The starting design is an 84-residue helical minibinder, modelled against a rhodanese from Flavobacteriaceae.

Starting design: NEEEEDEKELDSAMSKLPKEEIKEQDEHRDEFVKLFLDLLKNPNDKENIKKMEEFYEKYPVFKKLTDLVLKIEERYERKKRAKQ

Target: MIKFLKSLFGINSNTNNNIKVLDVQTFKKAVTNKKVQLIDVRTANEYNAGCIKKAKNIDVFSGKFTSEVNKLDKEKPVYVYCRSGGRSKRATKKIVDLGFKEIYDLKGGILNYN

Folding the sequences together gives this model.
């Protein structure tokens, strides 16, 4: 009944040990001046208007999201953010479903980053 | 497969939203999710129904998305029944 609503909004009934939501300070420490897999899942227009340094843009609603994420290393952590935290919930669920083991989501998105 | 196509339809619809609606959905997702789950637990609770109606009036993008999801859910259930 509600399968696709839960999928769209990234609602998990219980379960993703692989996903952790980090506060801004912890997220900054992990990605600043480090070679990490950092994904901006916002639109290209939002990304071009300003993004976290070294982030790759892979729009979560793009038809190419899955193929682009599959190019990343599933054995390494992935750091994910959107504007305010909503879209990254769908993105991180999709990334877990692709077999990634360690996924970090920025609480409150890039709006909280500065 | 059919489930993958339904998920792509959701993503396509989201990608076509005006940028202001994408931002609005992103920003108010958590409130919507709470209201929706409360309503699922107690579907006849008049206070929960009123809160959701007020939320849809304030943020119509969620009504648009709810209607899309319900249409896809009905189509999915019809296809499941037809496979018997």
């Amino acid at each position: 009944m509600i399968k696709f609503l839960k999928s769209l909004f990234g609602i998990n009934s219980n379960t993703n040990n692989n996903i952790k939501v980090l506060d801004v300070q912890t997220f900054k420490k992990a990605v600043t001046n480090k070679k990490v897999q950092l994904i901006d899942v916002r639109t290209a227009n939002e990304y071009n208007a300003g993004c976290i340094k070294k982030a790759k843009n892979i729009d979560v609603f793009s038809g190419k999201f899955t193929s682009e994420v599959n190019k990343l290393d599933k054995e390494k952590p992935v750091y994910v953010y959107c504007r305010s935290g909503g879209r990254s919930k769908r993105a991180t669920k999709k990334i877990v479903d692709l077999g990634f083991k360690e996924i970090y989501d920025l609480k409150g998105g890039i709006l909280n980053y500065n | 497969n059919e489930e993958e196509e339904d998920e792509k339809e959701l993503d396509s619809a989201m990608s076509k939203l005006p940028k202001e609606e994408i931002k609005e959905q992103d920003e108010h997702r958590d409130e919507f999710v709470k209201l929706f789950l409360d309503l699922l637990k107690n579907p006849n609770d008049k206070e929960n129904i009123k809160k959701m109606e007020e939320f849809y009036e304030k943020y119509p993008v969620f009504k648009k998305l709810t209607d899309l999801v319900l249409k896809i859910e009905e189509r999915y259930e019809r296809k499941k029944r037809a496979k018997q």

Every structure and binding outcome here is predicted by computation, and none is measured.

Binder helices 1, 2 and 4 gather around the target's N-terminal helix, covering its hydrophobic Ile2, Phe4, Leu5, Leu8 and Phe9. Helix 1 also reaches target Phe61, Arg90 and Lys94, while helix 2 lies along a basic stretch from target Arg83 to Lys89. Each mutant makes one swap in the working design, the best binder so far, which is initially the starting design.

## Tyr76 to Trp

Q: I need a binder at least as good as the working design. Does Tyr76 to Trp clear that bar?

A: Yes, it is predicted to be about equal. In helix 4, either ring rests against target Lys3 and Phe4, so the larger one seems to add nothing. The working design keeps Tyr76.

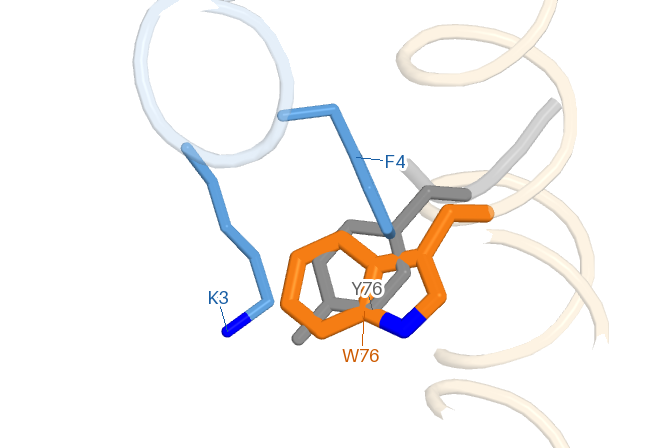
Tyr76 to Trp beside target Lys3 and Phe4, with the old side chain gray, the new one orange and target residues blue. Only one of the repeated predictions is pictured each time, with dashes for its possible hydrogen bonds; the description keeps to bonds found in a majority of the models.

## Glu73 to Ala

Q: Can I order Glu73 to Ala without worrying about losing binding?

A: No, predicted binding drops sharply. Glu73, in helix 4, lies against target Met1 through Phe4 and hydrogen-bonds to the backbone of Lys3 and Phe4. The mutant cannot be placed reliably. A carboxylate suits the exposed amides at the start of a helix, and alanine probably forfeits that anchor.

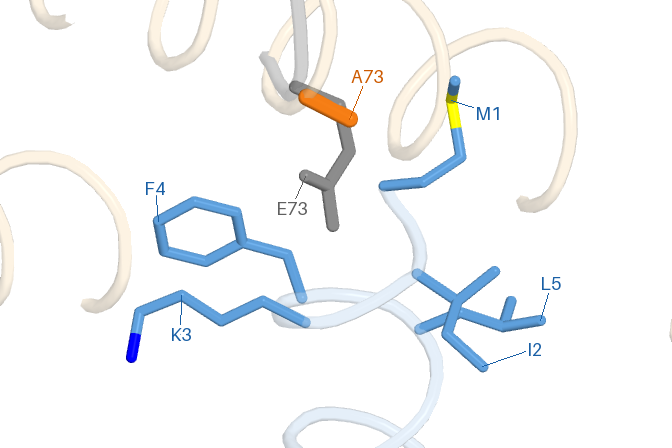
Glu73 to Ala, laid onto the working design's pose, with target Met1 through Leu5.

## Val69 to Phe

Q: How does Val69 to Phe affect the thermodynamic favourability of binding?

A: It is predicted to fall steeply. Val69, in helix 4, nestles against target Phe4 and Leu5, whereas the mutant yields no trustworthy complex. Both side chains are hydrophobic, so the likely problem is too little room for a ring.

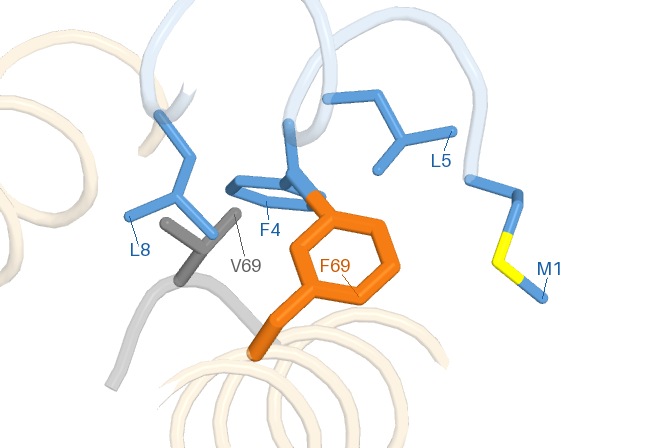
Val69 to Phe among target Met1, Phe4, Leu5 and Leu8.

## Arg29 to Lys

Q: Is Arg29 to Lys at least as good as the working design?

A: No, it is predicted to fall far short. From helix 2, Arg29 touches target Phe9, Gly86 and Lys89 and hydrogen-bonds to the Phe9 backbone. With lysine, the binder's placement becomes uncertain. The charge is unchanged, which suggests that the reach and hydrogen bonding of arginine's flat guanidinium group matter.

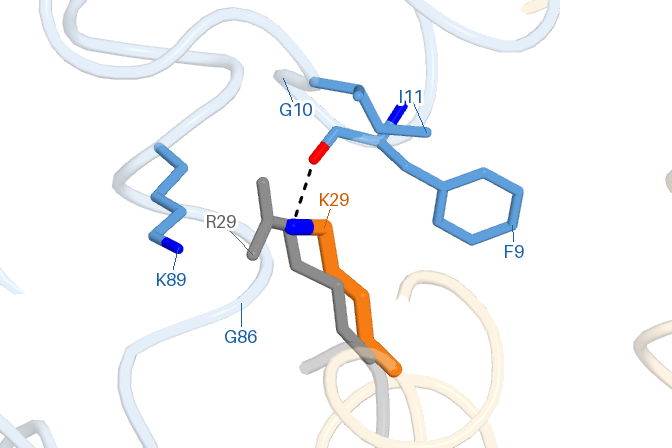
Arg29 to Lys near target Phe9, Gly10, Gly86 and Lys89.

## Lys23 to Tyr

Q: Can I order Lys23 to Tyr without risking binding?

A: Yes, predicted binding improves greatly. Lys23, in helix 2, holds its positive charge close to target Arg83. Tyrosine keeps that contact and also meets target Glu46. The gain plausibly comes from relieving repulsion while offering the arginine an aromatic surface. Tyr23 joins the working design.

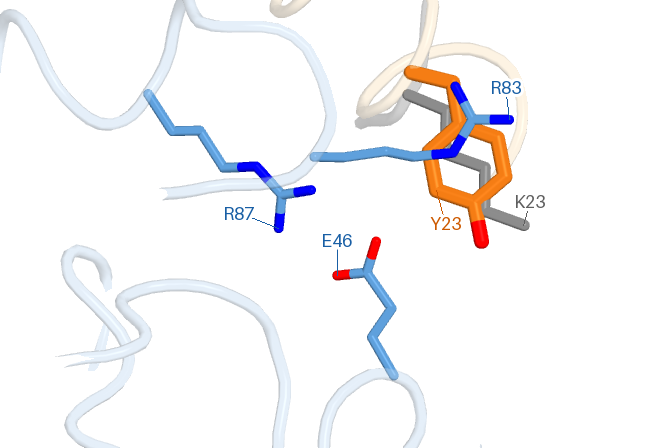
Lys23 to Tyr with target Glu46, Arg83 and Arg87.

## Asp11 to Tyr

Q: What does Asp11 to Tyr do to the favourability of binding?

A: It goes far down in the prediction. Asp11, in helix 1, touches target Phe61 and forms salt bridges with Arg90 and Lys94. No dependable arrangement emerges for the mutant. Lost charge, added bulk or both could be responsible.

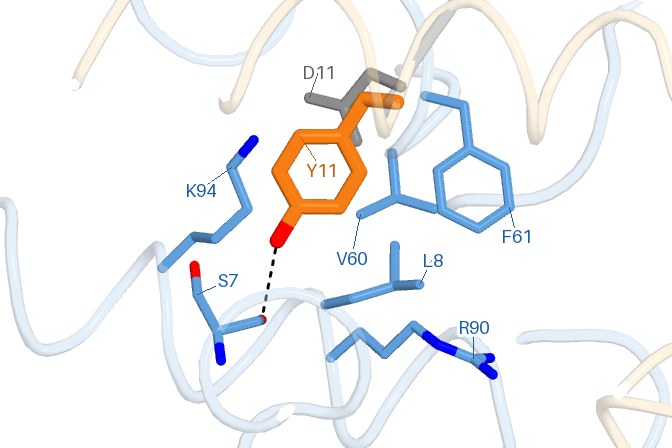
Asp11 to Tyr near target Leu8, Phe61, Arg90 and Lys94.

## Ile22 to Glu

Q: Does Ile22 to Glu meet the standard of the working design?

A: No, its predicted binding is far weaker. Ile22, in helix 2, leans on target Arg87. Glutamate might seem a natural partner, yet the mutant has no convincing fit. Arginine also has a hydrocarbon stem, and nonpolar contact may be worth more here than an opposite charge.

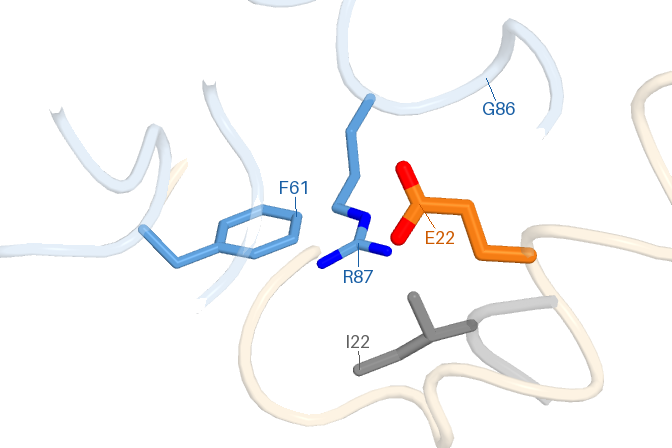
Ile22 to Glu beside target Phe61, Gly86 and Arg87.

## Leu70 to Ala

Q: Is Leu70 to Ala safe to order if I want to preserve binding?

A: Yes, binding is expected to improve. Leu70, in helix 4, has no consistent contact with the target, while alanine meets target Met1. Binder Asp26 also regains a hydrogen bond to target Ser84 seen in the starting design. The smaller side chain may let the target's N-terminus settle closer. Ala70 is carried forward with Tyr23.

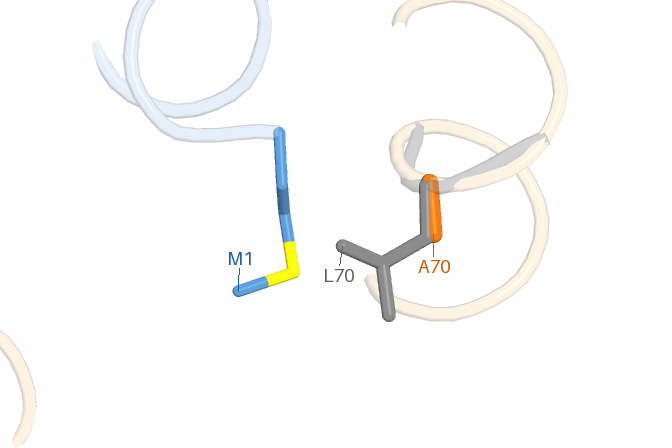
Leu70 to Ala next to target Met1.

## Met14 to Ile

Q: How does the favourability of binding respond to Met14 to Ile?

A: It is predicted to go down. Both side chains reach from helix 1 to target Leu8 and Phe61, but in the mutant binder Leu10 loses touch with target Phe4. Branched isoleucine may fit less easily than flexible methionine and disturb nearby packing.

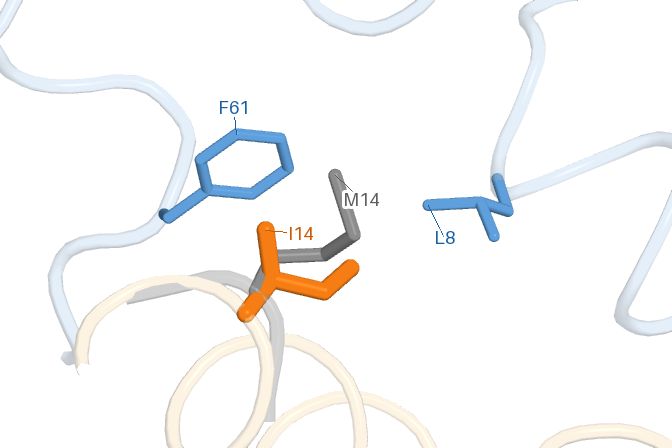
Met14 to Ile with target Leu8 and Phe61.

## Asp30 to Glu

Q: I need to match the working design or beat it. Does Asp30 to Glu qualify?

A: No, it falls short in the prediction. Asp30, in helix 2, only grazes target Lys89, and glutamate makes no lasting target contact. So small a change in contacts does not explain the loss.

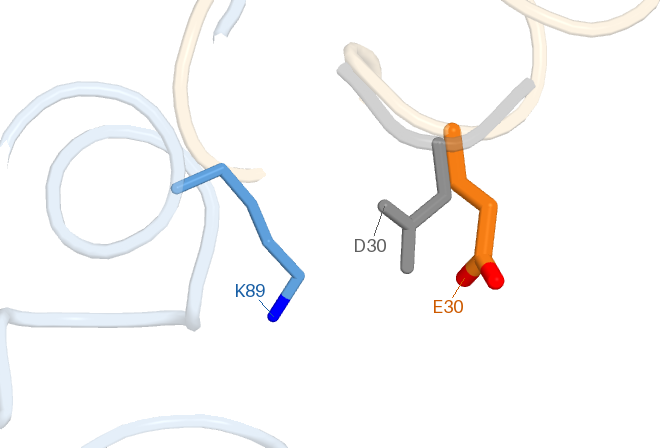
Asp30 to Glu near target Lys89.

## Leu10 to Phe

Q: Can I order Leu10 to Phe and expect to keep binding?

A: No, a large drop is predicted. Leu10, in helix 1, touches target Phe4 and Leu8, while phenylalanine retains only Leu8. Binder Glu3 also loses its packing and salt bridge with target Lys3, and binder Met14 parts from target Leu8. The ring seems to push helix 1 out of place.

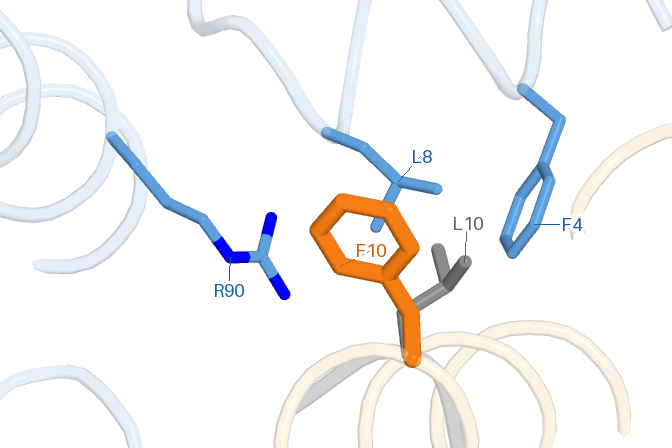
Leu10 to Phe among target Phe4, Leu8 and Arg90.

## Asp11 to Ser

Q: How is the thermodynamic favourability of binding affected by Asp11 to Ser?

A: Computed favourability falls a long way. Serine cannot reproduce the salt bridges to target Arg90 and Lys94, and the complex is no longer modelled with confidence. Since serine is small, bulk alone is unlikely to explain this position's sensitivity.

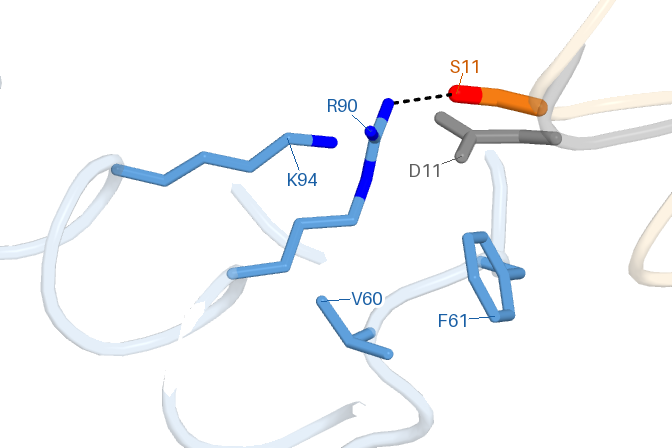
Asp11 to Ser with target Val60, Phe61, Arg90 and Lys94.

## Phe32 to Leu

Q: Does Phe32 to Leu clear the bar set by the working design?

A: No, it is predicted to miss by a wide margin. Phe32, in helix 2, spans target Leu5 and Phe9, but leucine reaches only Phe9. Binder Glu3 and Glu7 lose their packing against target Lys3 and Phe4, respectively. A salt bridge gained between binder Glu27 and target Arg83 apparently cannot offset the looser fit.

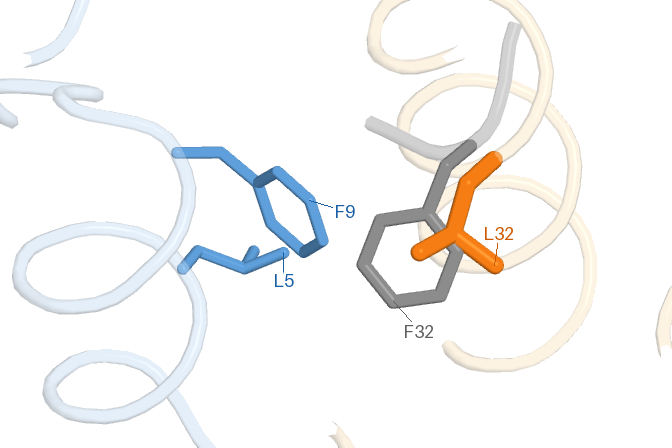
Phe32 to Leu beside target Leu5 and Phe9.

## Asp11 to Arg

Q: Can I order Asp11 to Arg without giving up binding?

A: No, binding is expected to weaken greatly. The swap puts a positive charge where aspartate pairs with target Arg90 and Lys94, and no reliable placement results. Repulsion probably compounds the loss of the salt bridges.

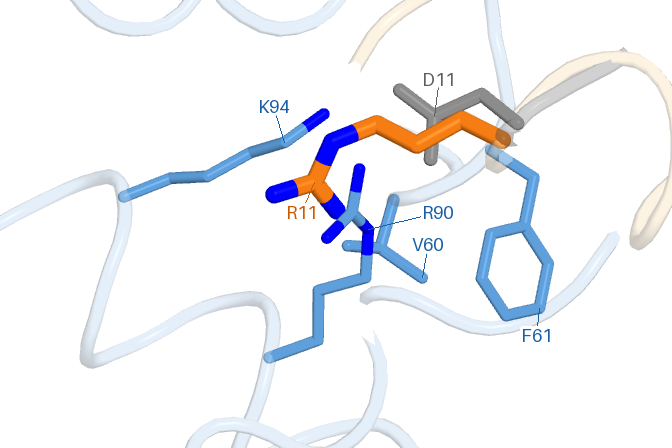
Asp11 to Arg, laid onto the working design's pose, with target Phe61, Arg90 and Lys94.

## Asp11 to Glu

Q: What happens to the favourability of binding with Asp11 to Glu?

A: It is predicted to drop heavily. Glutamate keeps the charge that pairs with target Arg90 and Lys94, yet it too leaves the binding mode unresolved. Taken with tyrosine, serine and arginine, this suggests that the spot beside target Phe61 needs both negative charge and aspartate's short reach.

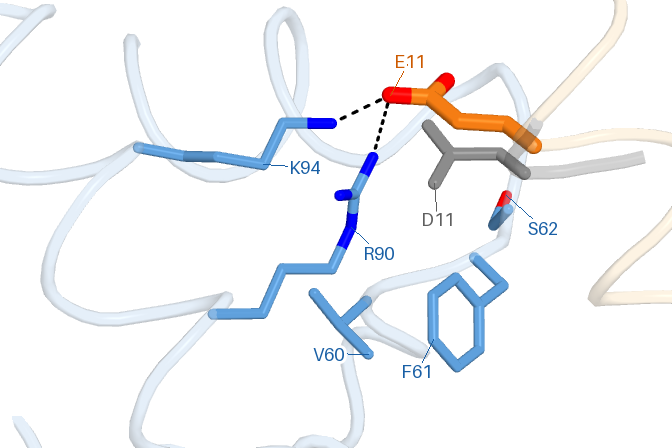
Asp11 to Glu near target Val60, Phe61, Arg90 and Lys94.

## Tyr23 to Trp

Q: Does Tyr23 to Trp measure up to the working design?

A: No, it is predicted to be far worse. Tyr23 fits against target Glu46 and Arg83, while the mutant finds no well-defined seat. Being neutral and aromatic seems insufficient: tryptophan may be too broad, or tyrosine's hydroxyl may matter.

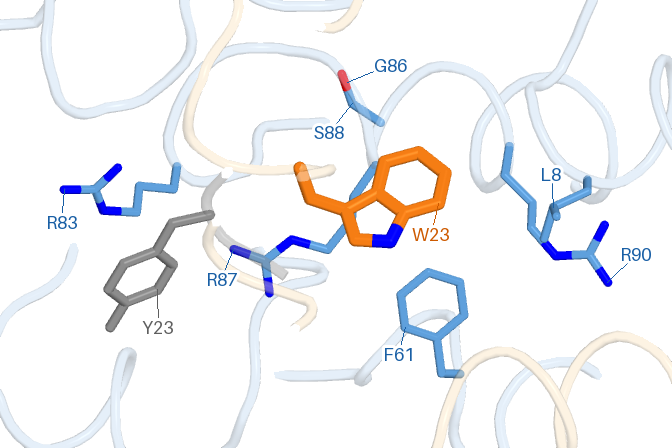
Tyr23 to Trp, laid onto the working design's pose, with target Phe61, Arg83, Arg87 and Arg90.

## Met14 to Arg

Q: Can I order Met14 to Arg without worrying about binding?

A: No, modelled binding suffers badly. Met14 covers target Leu8 and Phe61, and the mutant gives no credible complex. A positive charge probably suits neither this greasy patch nor the nearby target Arg90.

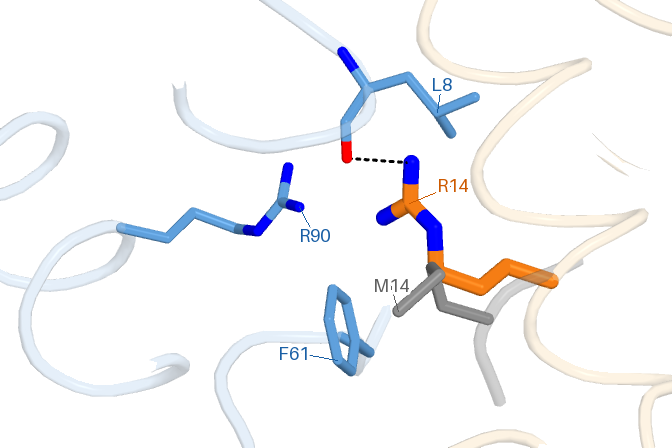
Met14 to Arg among target Leu8, Phe61 and Arg90.

## Asp6 to Ile

Q: How does Asp6 to Ile change the thermodynamic favourability of binding?

A: It is predicted to go up. Either side chain, in helix 1, touches target Phe4, but isoleucine is plausibly the better partner for a nonpolar ring. Binder Phe36 gains contact with target Lys6. Meanwhile binder Glu3 loses packing against target Lys3, and binder Leu10 against target Phe4 and Leu8, so the contacts only partly explain the gain. Ile6 enters the working design.

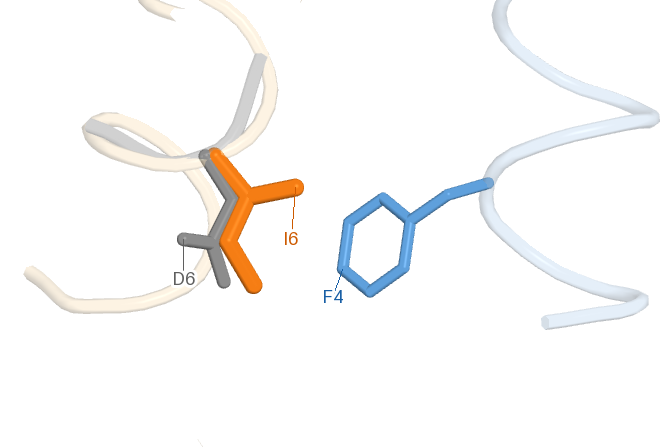
Asp6 to Ile beside target Phe4.

## What the predictions favour

The best design combines Asp6 to Ile, Lys23 to Tyr and Leu70 to Ala. It is predicted to bind far better than the starting design, through a confidently modelled interface.

Final design: NEEEEIEKELDSAMSKLPKEEIYEQDEHRDEFVKLFLDLLKNPNDKENIKKMEEFYEKYPVFKKLTDLVAKIEERYERKKRAKQ

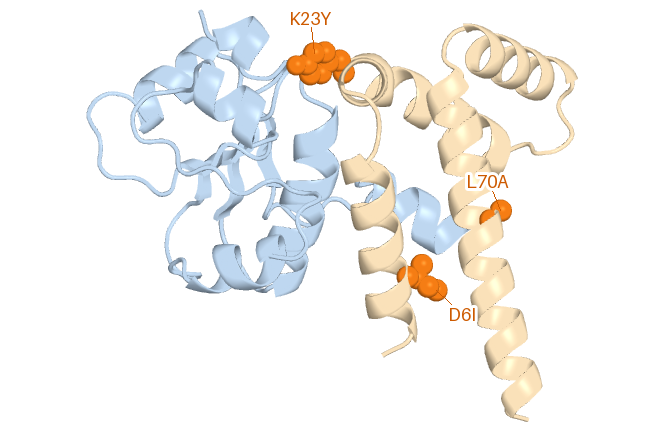
The final complex, with the target pale blue, the binder pale orange and the changed side chains Ile6, Tyr23 and Ala70 as orange spheres.

Around the target's N-terminal helix, the predictions favour carefully sized hydrophobic side chains on the binder: isoleucine at 6, flexible methionine at 14, phenylalanine at 32, compact valine at 69 and small alanine at 70. Leucine is preferred to phenylalanine at 10, although it has no steady target contact in the final model. Binder Arg29 and Glu73 add hydrogen bonds to the target's backbone at opposite ends of that helix.

Facing the target's basic surface, they favour short, acidic Asp11, nonpolar Ile22 and neutral Tyr23. Binder Asp26 hydrogen-bonds to the target loop around Ser84 and pairs with Arg87, though no mutant tests it.

The swaps to avoid, by these predictions, put positive charge at binder positions 11, 14 or 23, add rings at 10 or 69, or remove the carboxylate at 73. Even conservative swaps at 11, 29, 30 and 32, or tryptophan for Tyr23, reduce predicted binding, so shape appears to matter alongside chemical class.